The target, an orphan protein from Pseudoalteromonas: MSNQDITALKHAFTSDKLFYDDANFPRGFSRSGNFTLLEAEILENYGAILQALHKKTVQPSNDLQTQFVKTLQGEQEPSNAFEKAWLKYLKLTTNAARFHTVFGKSKSTGSEISYGRQIEEF

The starting binder, a nanobody: EVQLVESGGGVVQPGGSLRLSCVASRIIIRLSNMAWYRQTPGNQRDWLATIRADGTTKYADSVKGRFTVSRDNAKNTVYLQMNSLRPEDTALYYCRDAPYNYWGQGTLVTVSS

Folding the sequences together gives this model.
């Protein structure tokens, strides 16, 4: 299956929630300078289900979601646009808890900042 | 800059053992899923083992029962214990910080008589 088949990916990760991260990207993903238009579209429209799969609050319900979870667990390299966009988001937002900072203690990261009032602790 | 540095590779005879280490700097690995891969010339990297943030592990069928992944969070280090080594285990071995997709430079393991 092509890792560039965006229509199949959008179907597999269908979500009715928008995703945002005001603490890390107060002007949204597309206006941050960090993401392509496609990456921003993926995060805005699918980030909620991607985060839920990452945090294990839902189980994968199809093969593309199963592949996504395997990639996050290091069982395969990222191979499609959804995986690549989510990993990029994580790299840009998971800095203080993962890094030895001069201040010794992390500040909040994107995964610790709620989108709406439903975000779990990371 | 974030670095993962693998070590412990070398030459060993079939049936022998080696323990690989992956020391992380500038990140704290206890919050991440850490994985080991290997690569032979001309081939894609093959996944071998994962130790998840919660401490659970998973192995590729080709190494299950022979290889063990572990982590020492105090030393910011992941290990791969390799037992019952075979000539086909000869490869460059990498550690990876998934999902953040940081990779080390690799350490070479050669299994030959």
């Amino acid at each position: 299956m092509s890792n560039q088949d965006i229509t199949a990916l959008k179907h597999a990760f269908t979500s009715d929630k928008l995703f945002y991260d005001d603490a890390n990207f107060p002007r949204g993903f597309s206006r941050s300078g960090n993401f392509t238009l496609l990456e921003a579209e993926i995060l805005e429209n699918y980030g909620a289900i991607l985060q839920a799969l990452h945090k294990k609050t839902v189980q994968p319900s199809n093969d593309l979601q199963t592949q996504f979870v395997k990639t996050l667990q290091g069982e395969q390299e990222p191979s499609n646009a959804f995986e690549k966009a989510w990993l990029k988001y994580l790299k840009l937002t998971t800095n203080a808890a993962r890094f030895h900072t001069v201040f010794g203690k992390s500040k909040s990261t994107g995964s610790e900042i709620s989108y709406g009032r439903q975000i779990e602790e990371f | 800059e974030v670095q993962l540095v693998e070590s412990g590779g070398g030459v060993v005879q079939p049936g022998g053992s080696l323990r690989l280490s992956c020391v992380a700097s500038r990140i704290i690995i206890r919050l991440s899923n850490m994985a080991w891969y290997r690569q032979t010339p001309g081939n894609q990297r093959d996944w071998l083992a994962t130790i998840r943030a919660d401490g659970t592990t998973k192995y590729a069928d080709s190494v299950k029962g022979r290889f063990t992944v572990s982590r020492d969070n105090a030393k910011n280090t992941v290990y791969l214990q390799m037992n019952s080594l075979r000539p086909e285990d000869t490869a460059l071995y990498y550690c990876r910080d998934a999902p953040y997709n940081y990779w080390g430079q690799g350490t070479l393991v050669t299994v030959s008589s």

The site centers on a target stretch from L72 to E77, where a helix runs into a loop. Nanobody residues N33, Y37, W47, T50 and R96 hydrogen-bond to its backbone, while R45, R52 and K58 form salt bridges with its glutamates. Nearby, Y100 in the binder's CDR3 loop rests against the target's helical residues L90, T94 and R98. Numbering is sequential along each chain, without an antibody scheme. All structures and outcomes here are computed predictions, and real binding may differ.

Trial 1 combines N33H, R52K and Y102F, and the variant's predicted binding falls far short of the starting design's. Originally, N33 hydrogen-bonds to the backbone of target L72, R52 engages target Q73 and E75, and Y102 lies against target K91. The variant cannot be placed reliably, and no one swap can be blamed.

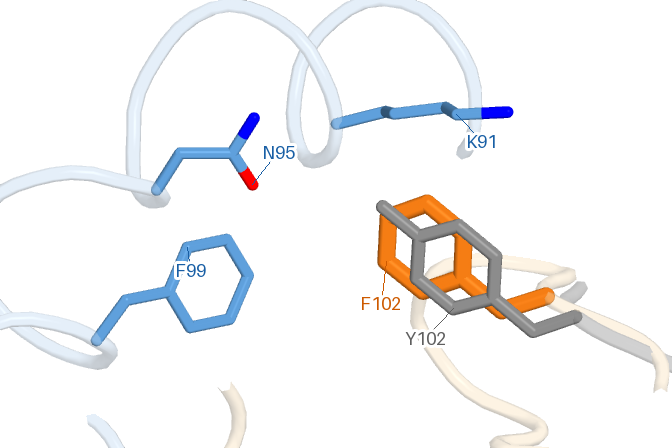
Y102F beside target K91, N95 and F99, with the old side chain gray, the new one orange and target residues blue. Throughout, dashed lines are the polar contacts of just the one model drawn; some don't hold up in repeat predictions, and the text doesn't count them.

If I28L, R30D and T56D are made, as in trial 2, binding is expected to be poorer. I28 only grazes target R98, and the other two have no lasting partner. With the new pose uncertain, the contacts leave this loss unexplained.

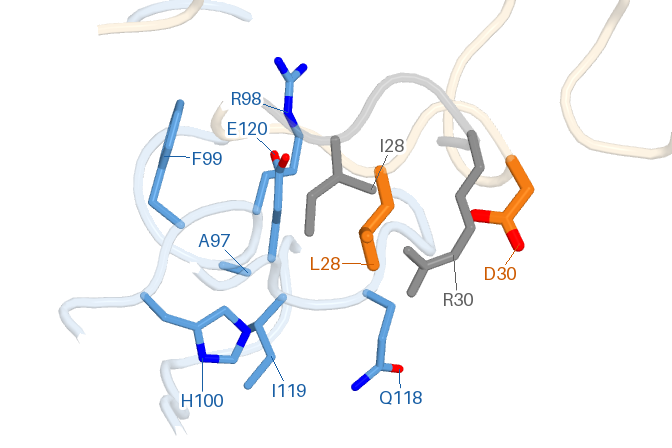
I28L and R30D, with target R98, F99 and H100.

For R96Y, trial 3, predicted binding is higher. The arginine's hydrogen bond to the backbone of target Q76 gives way to a ring resting on target G74. Glycine leaves its backbone exposed, which plausibly suits a broad aromatic face. Binder Y37 and R45 also gain contacts along target Q76 and E77. This becomes the running best.

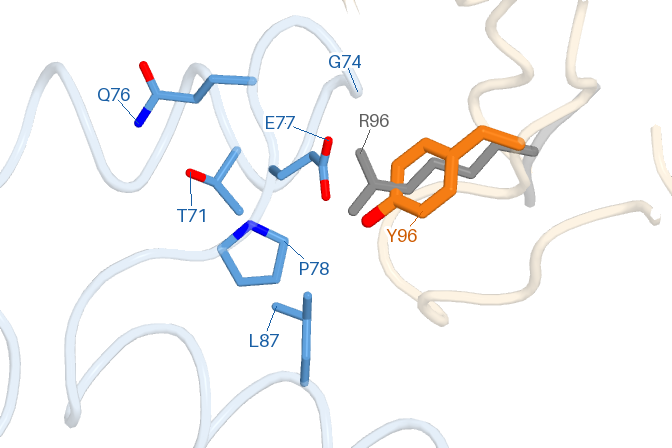
R96Y among target G74, Q76, E77 and P78.

Compared with the running best, the binder carrying I29T in trial 4 shows little change in modelled affinity. Neither side chain holds on to the target. The recently gained contacts of binder Y37 and R45 disappear at no evident cost, and the swap is not kept.

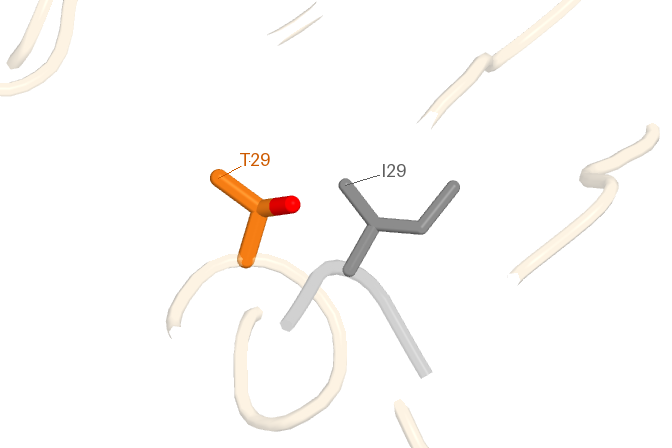
I29T, with no target residue near enough to draw.

In trial 5, the R26W variant's predicted binding parallels the running best. Arginine brushes target F99, and tryptophan brushes both F99 and H100, probably too lightly for the larger ring to matter. R26 stays.

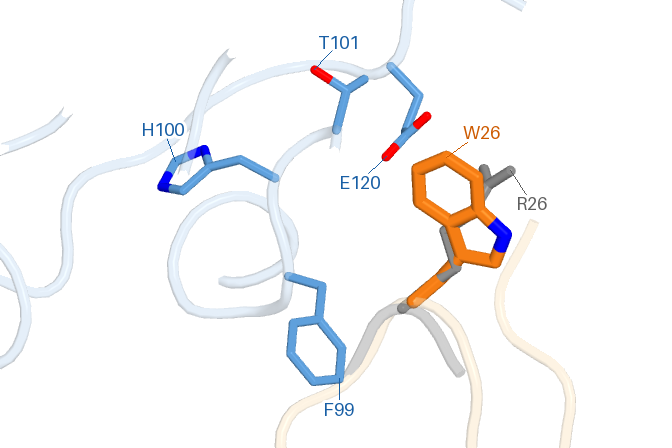
R26W near target F99 and H100, with the old binder laid onto the new pose.

With Y96T, trial 6, binding is expected to be much poorer. Threonine gives up the ring's contact with target G74, apparently being too short to reach. The pose shifts, and binder N101 loses its hold on target L87 and K91. A new salt bridge from binder D97 to target R98 does not compensate.

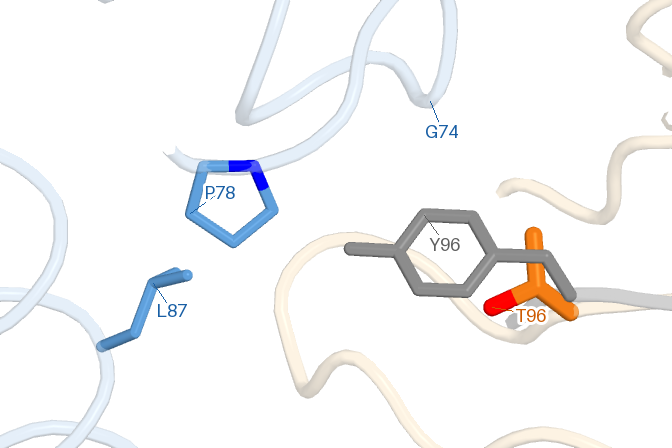
Y96T with target G74, P78 and L87.

For K58A, trial 7, computed binding is steady. Lysine lies against target E75 and forms a salt bridge with it, whereas alanine hardly reaches it. The pose moves, and binder R52 loses its hydrogen bond to target Q73. These interactions seem dispensable here, though the running best retains K58.

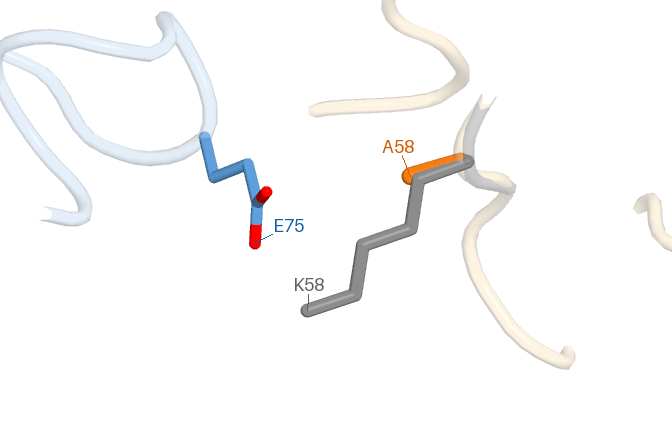
K58A and target E75, with the old binder superimposed on the new pose.

Against the running best, the binder carrying P99R in trial 8 shows a predicted loss of affinity. Proline nestles against target L72 and L90, a nonpolar patch that probably suits a long, charged side chain poorly. The nanobody adopts a different pose, with the arginine skimming another area around target S30 and E44.

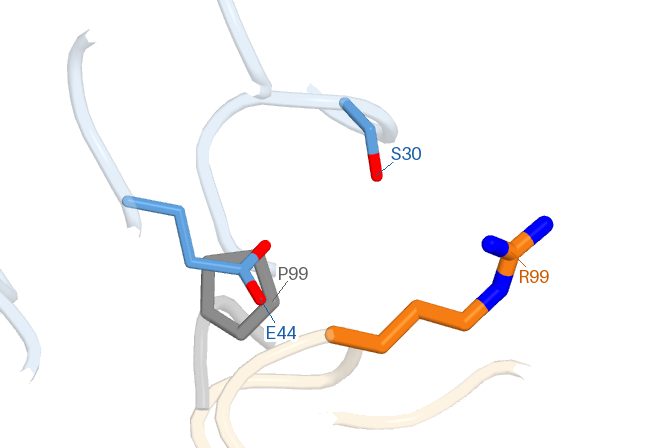
P99R near target S30 and E44, with the old binder laid onto the new pose.

Trial 9 combines I29T, R30D and P99L, and the variant's modelled binding far outperforms the running best. Binder positions 29 and 30 make no stable contact before or after, while position 99 trades target L72 and L90 for L90 and K91. In the shifted pose, binder L31 meets target T94, Y37 exchanges some contacts for a hydrogen bond to the backbone of target E75, and R52 approaches target K56.

Leucine's fit against the helix is an attractive explanation, but P99L is never tried alone. All three swaps carry forward.

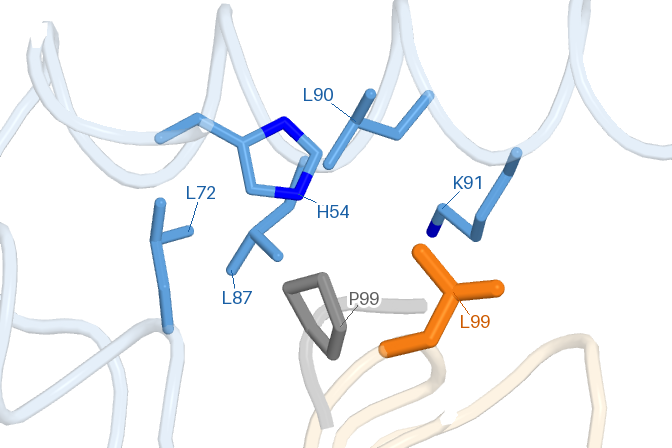
P99L among target L72, L87, L90 and K91.

If L99W is made, as in trial 10, predicted binding is much poorer. Tryptophan touches target H54, L90 and T94 and even hydrogen-bonds to T94, but it leaves target K91, and binder Y96 loses contact with target E77. Its bulk may keep the rest of CDR3 from seating well.

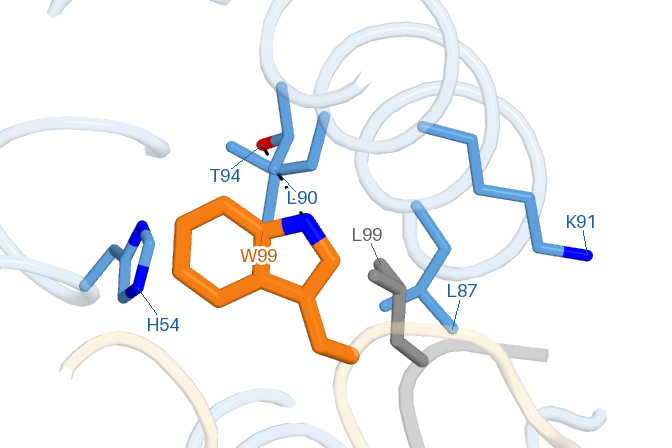
L99W with target H54, L90, K91 and T94.

For A35H, trial 11, computed binding is far lower. Alanine's methyl group sits directly against target G74, where there may be no room for a ring. No dependable pose emerges to confirm that crowding.

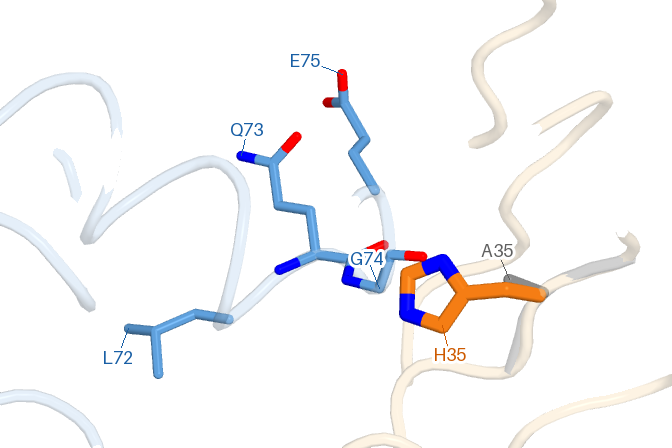
A35H beside target Q73, G74 and E75, with the variant laid onto the earlier pose.

Relative to the running best, the binder carrying N101D in trial 12 shows a large loss of predicted affinity. Asparagine rests on target P78. Aspartate has nearly the same shape but puts a negative charge near target E77, so repulsion is a likely cause. Binder Y96 also loses its contact with that glutamate.

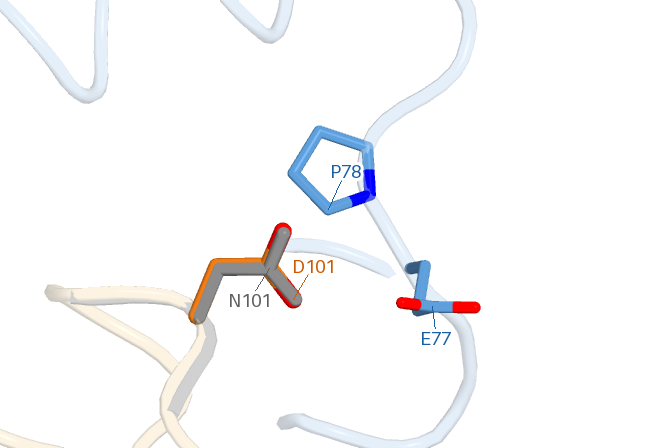
N101D near target E77 and P78, with the old binder superimposed on the new pose.

In trial 13, the variant with K58N, A98T and L99W is predicted to underperform the running best by a wide margin. The swaps alter a salt bridge to target E75, an alanine grazing target T71 through G74, and the leucine on target L90 and K91. The resulting pose is uncertain. L99W is damaging alone and could be enough, but the others may contribute.

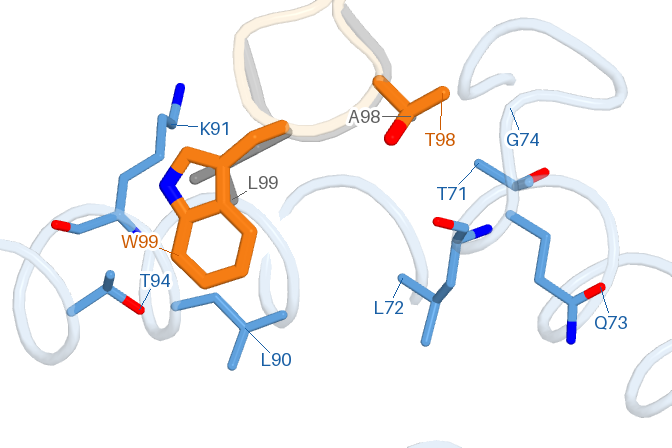
L99W and A98T with target L72, L90 and K91, the variant laid onto the earlier pose.

With N101F, trial 14, binding is expected to be much poorer. Phenylalanine keeps the contact with target P78 and adds L87, so the contacts alone do not explain the drop. Together with N101D, this suggests the position prefers a modest, neutral, polar side chain.

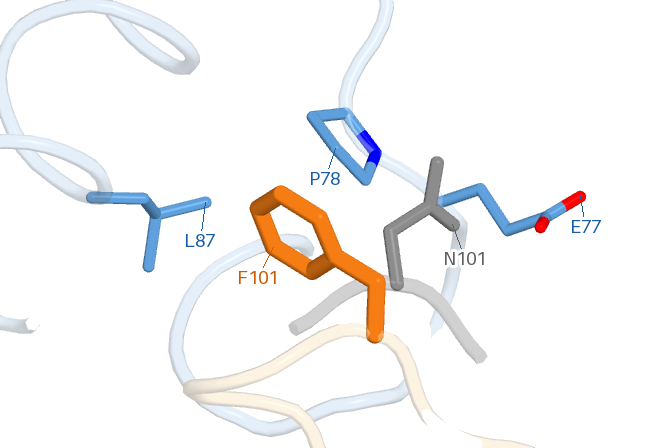
N101F beside target E77, P78 and L87.

For N33Y, trial 15, modelled binding is far lower. Tyrosine lies against target L72 and Q73 but lacks asparagine's hydrogen bond to the L72 backbone. The pose shifts, separating binder L31 from target T94 and breaking the bond from binder R52 to target Q73. A bulky ring seems a poor substitute for a short, well-placed amide.

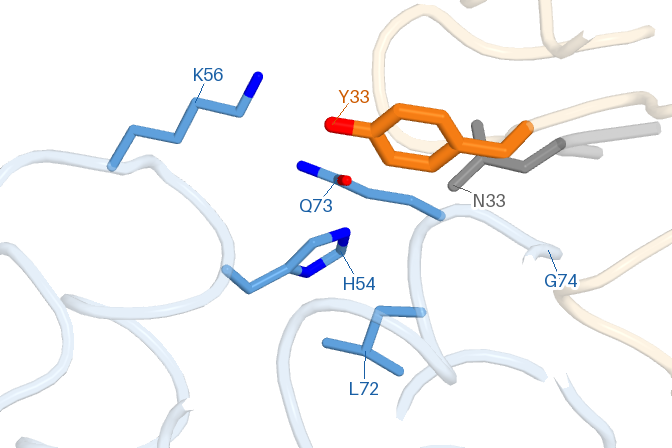
N33Y with target K56, L72 and Q73.

Compared with the running best, the binder carrying R52L in trial 16 shows a gain in predicted affinity. Arginine hydrogen-bonds to target Q73 but sits near the positive charge of target K56. Leucine rests against Q73 and presumably relieves that repulsion. Binder D54 now forms a salt bridge with target K56, while binder K58 trades close packing with target E75 for a hydrogen bond to Q73. The swap is kept.

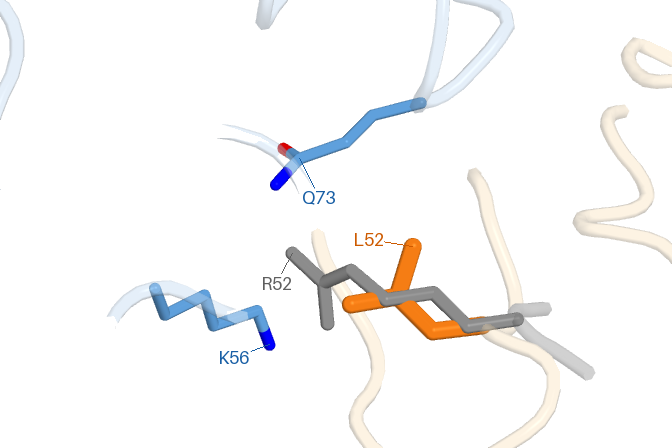
R52L beside target K56 and Q73.

Trial 17 brings I27W, L52R and L99R, and the variant's computed binding falls far below the running best. I27 only brushes target R98, but the two leucines cover target Q73, L90 and K91. Arginine has already compared poorly at both positions, which may explain the result, although there is no reliable pose to inspect.

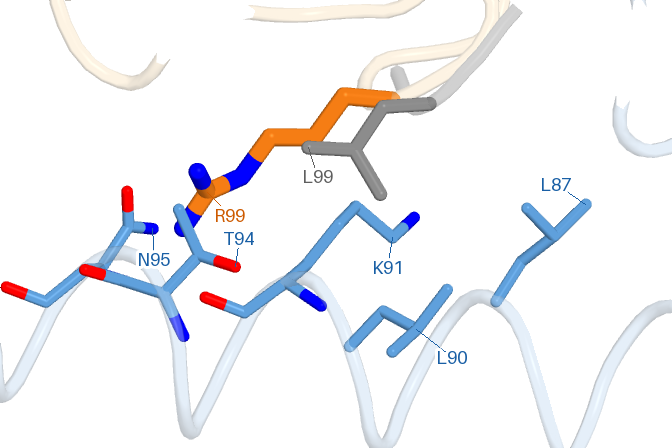
L99R near target L90, K91 and T94, with the variant laid onto the earlier pose.

If Y100R is made, as in trial 18, binding is expected to be poorer. Tyrosine lies along target K91 and hydrogen-bonds to target N95. Arginine finds no lasting partner, perhaps because its charge is unwelcome beside the lysine. As the pose shifts, binder L99 slips from target K91 toward L72, and binder Y37 and Y96 lose contacts with the target loop.

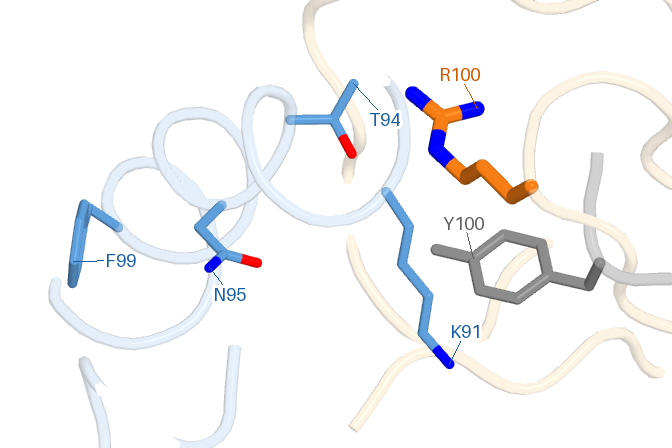
Y100R with target K91, T94 and N95.

For Y96H, trial 19, predicted binding is far lower. Tyrosine spans target G74 and E77, while histidine only just reaches G74. An aromatic ring alone appears insufficient, and tyrosine's larger, less polar face probably matters.

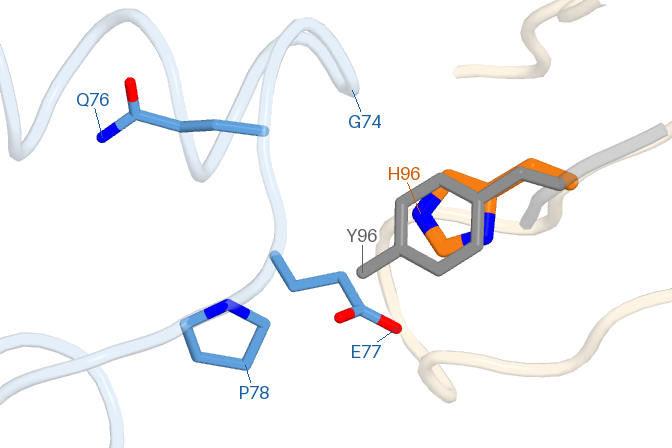
Y96H among target G74, Q76 and E77.

The best design overall comes from trial 16. It carries I29T, R30D, R52L, R96Y and P99L, has a confidently modelled interface, and is predicted to bind far better than the start.

Its sequence: EVQLVESGGGVVQPGGSLRLSCVASRIITDLSNMAWYRQTPGNQRDWLATILADGTTKYADSVKGRFTVSRDNAKNTVYLQMNSLRPEDTALYYCYDALYNYWGQGTLVTVSS

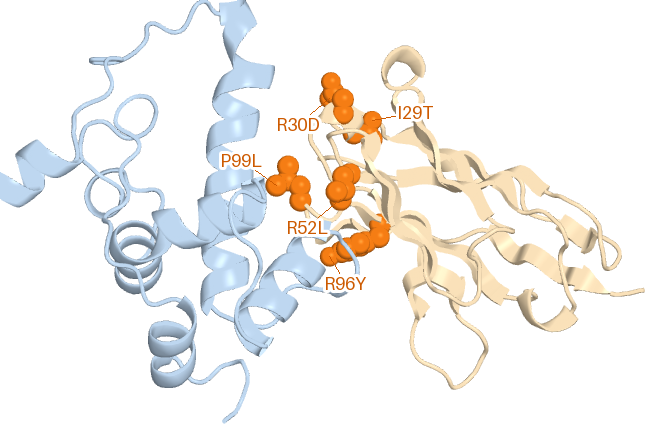
The whole final complex, with the target pale blue, the binder pale orange and side chains that differ from the start as orange spheres.

The predictions favor a binder that fits closely around the target's backbone from L72 to E77. Binder N33, Y37 and T50 supply hydrogen bonds, though the last two are never varied. Target G74 is best met by a small alanine at binder position 35 and a broad tyrosine at 96. Along the target helix, the preference is for a medium-sized nonpolar residue such as leucine at binder position 99, against target L90 and K91, and for tyrosine at 100, reaching target N95.

The preferred charges follow their neighbors on the target. Neutral leucine at binder position 52 accompanies a salt bridge from D54 to target K56, and neutral asparagine suits position 101 near target E77. Binder D30 pairs with target R98 in the final model, though its own contribution is untested. Binder positions 26, 29 and 58 tolerate the single swaps tried.

The predictions argue against arginine at binder positions 52, 99 and 100, negative charge at 101, smaller residues at 96, and bulky rings at 33, 35, 99 and 101. A larger side chain can touch more of this target and still lower predicted binding.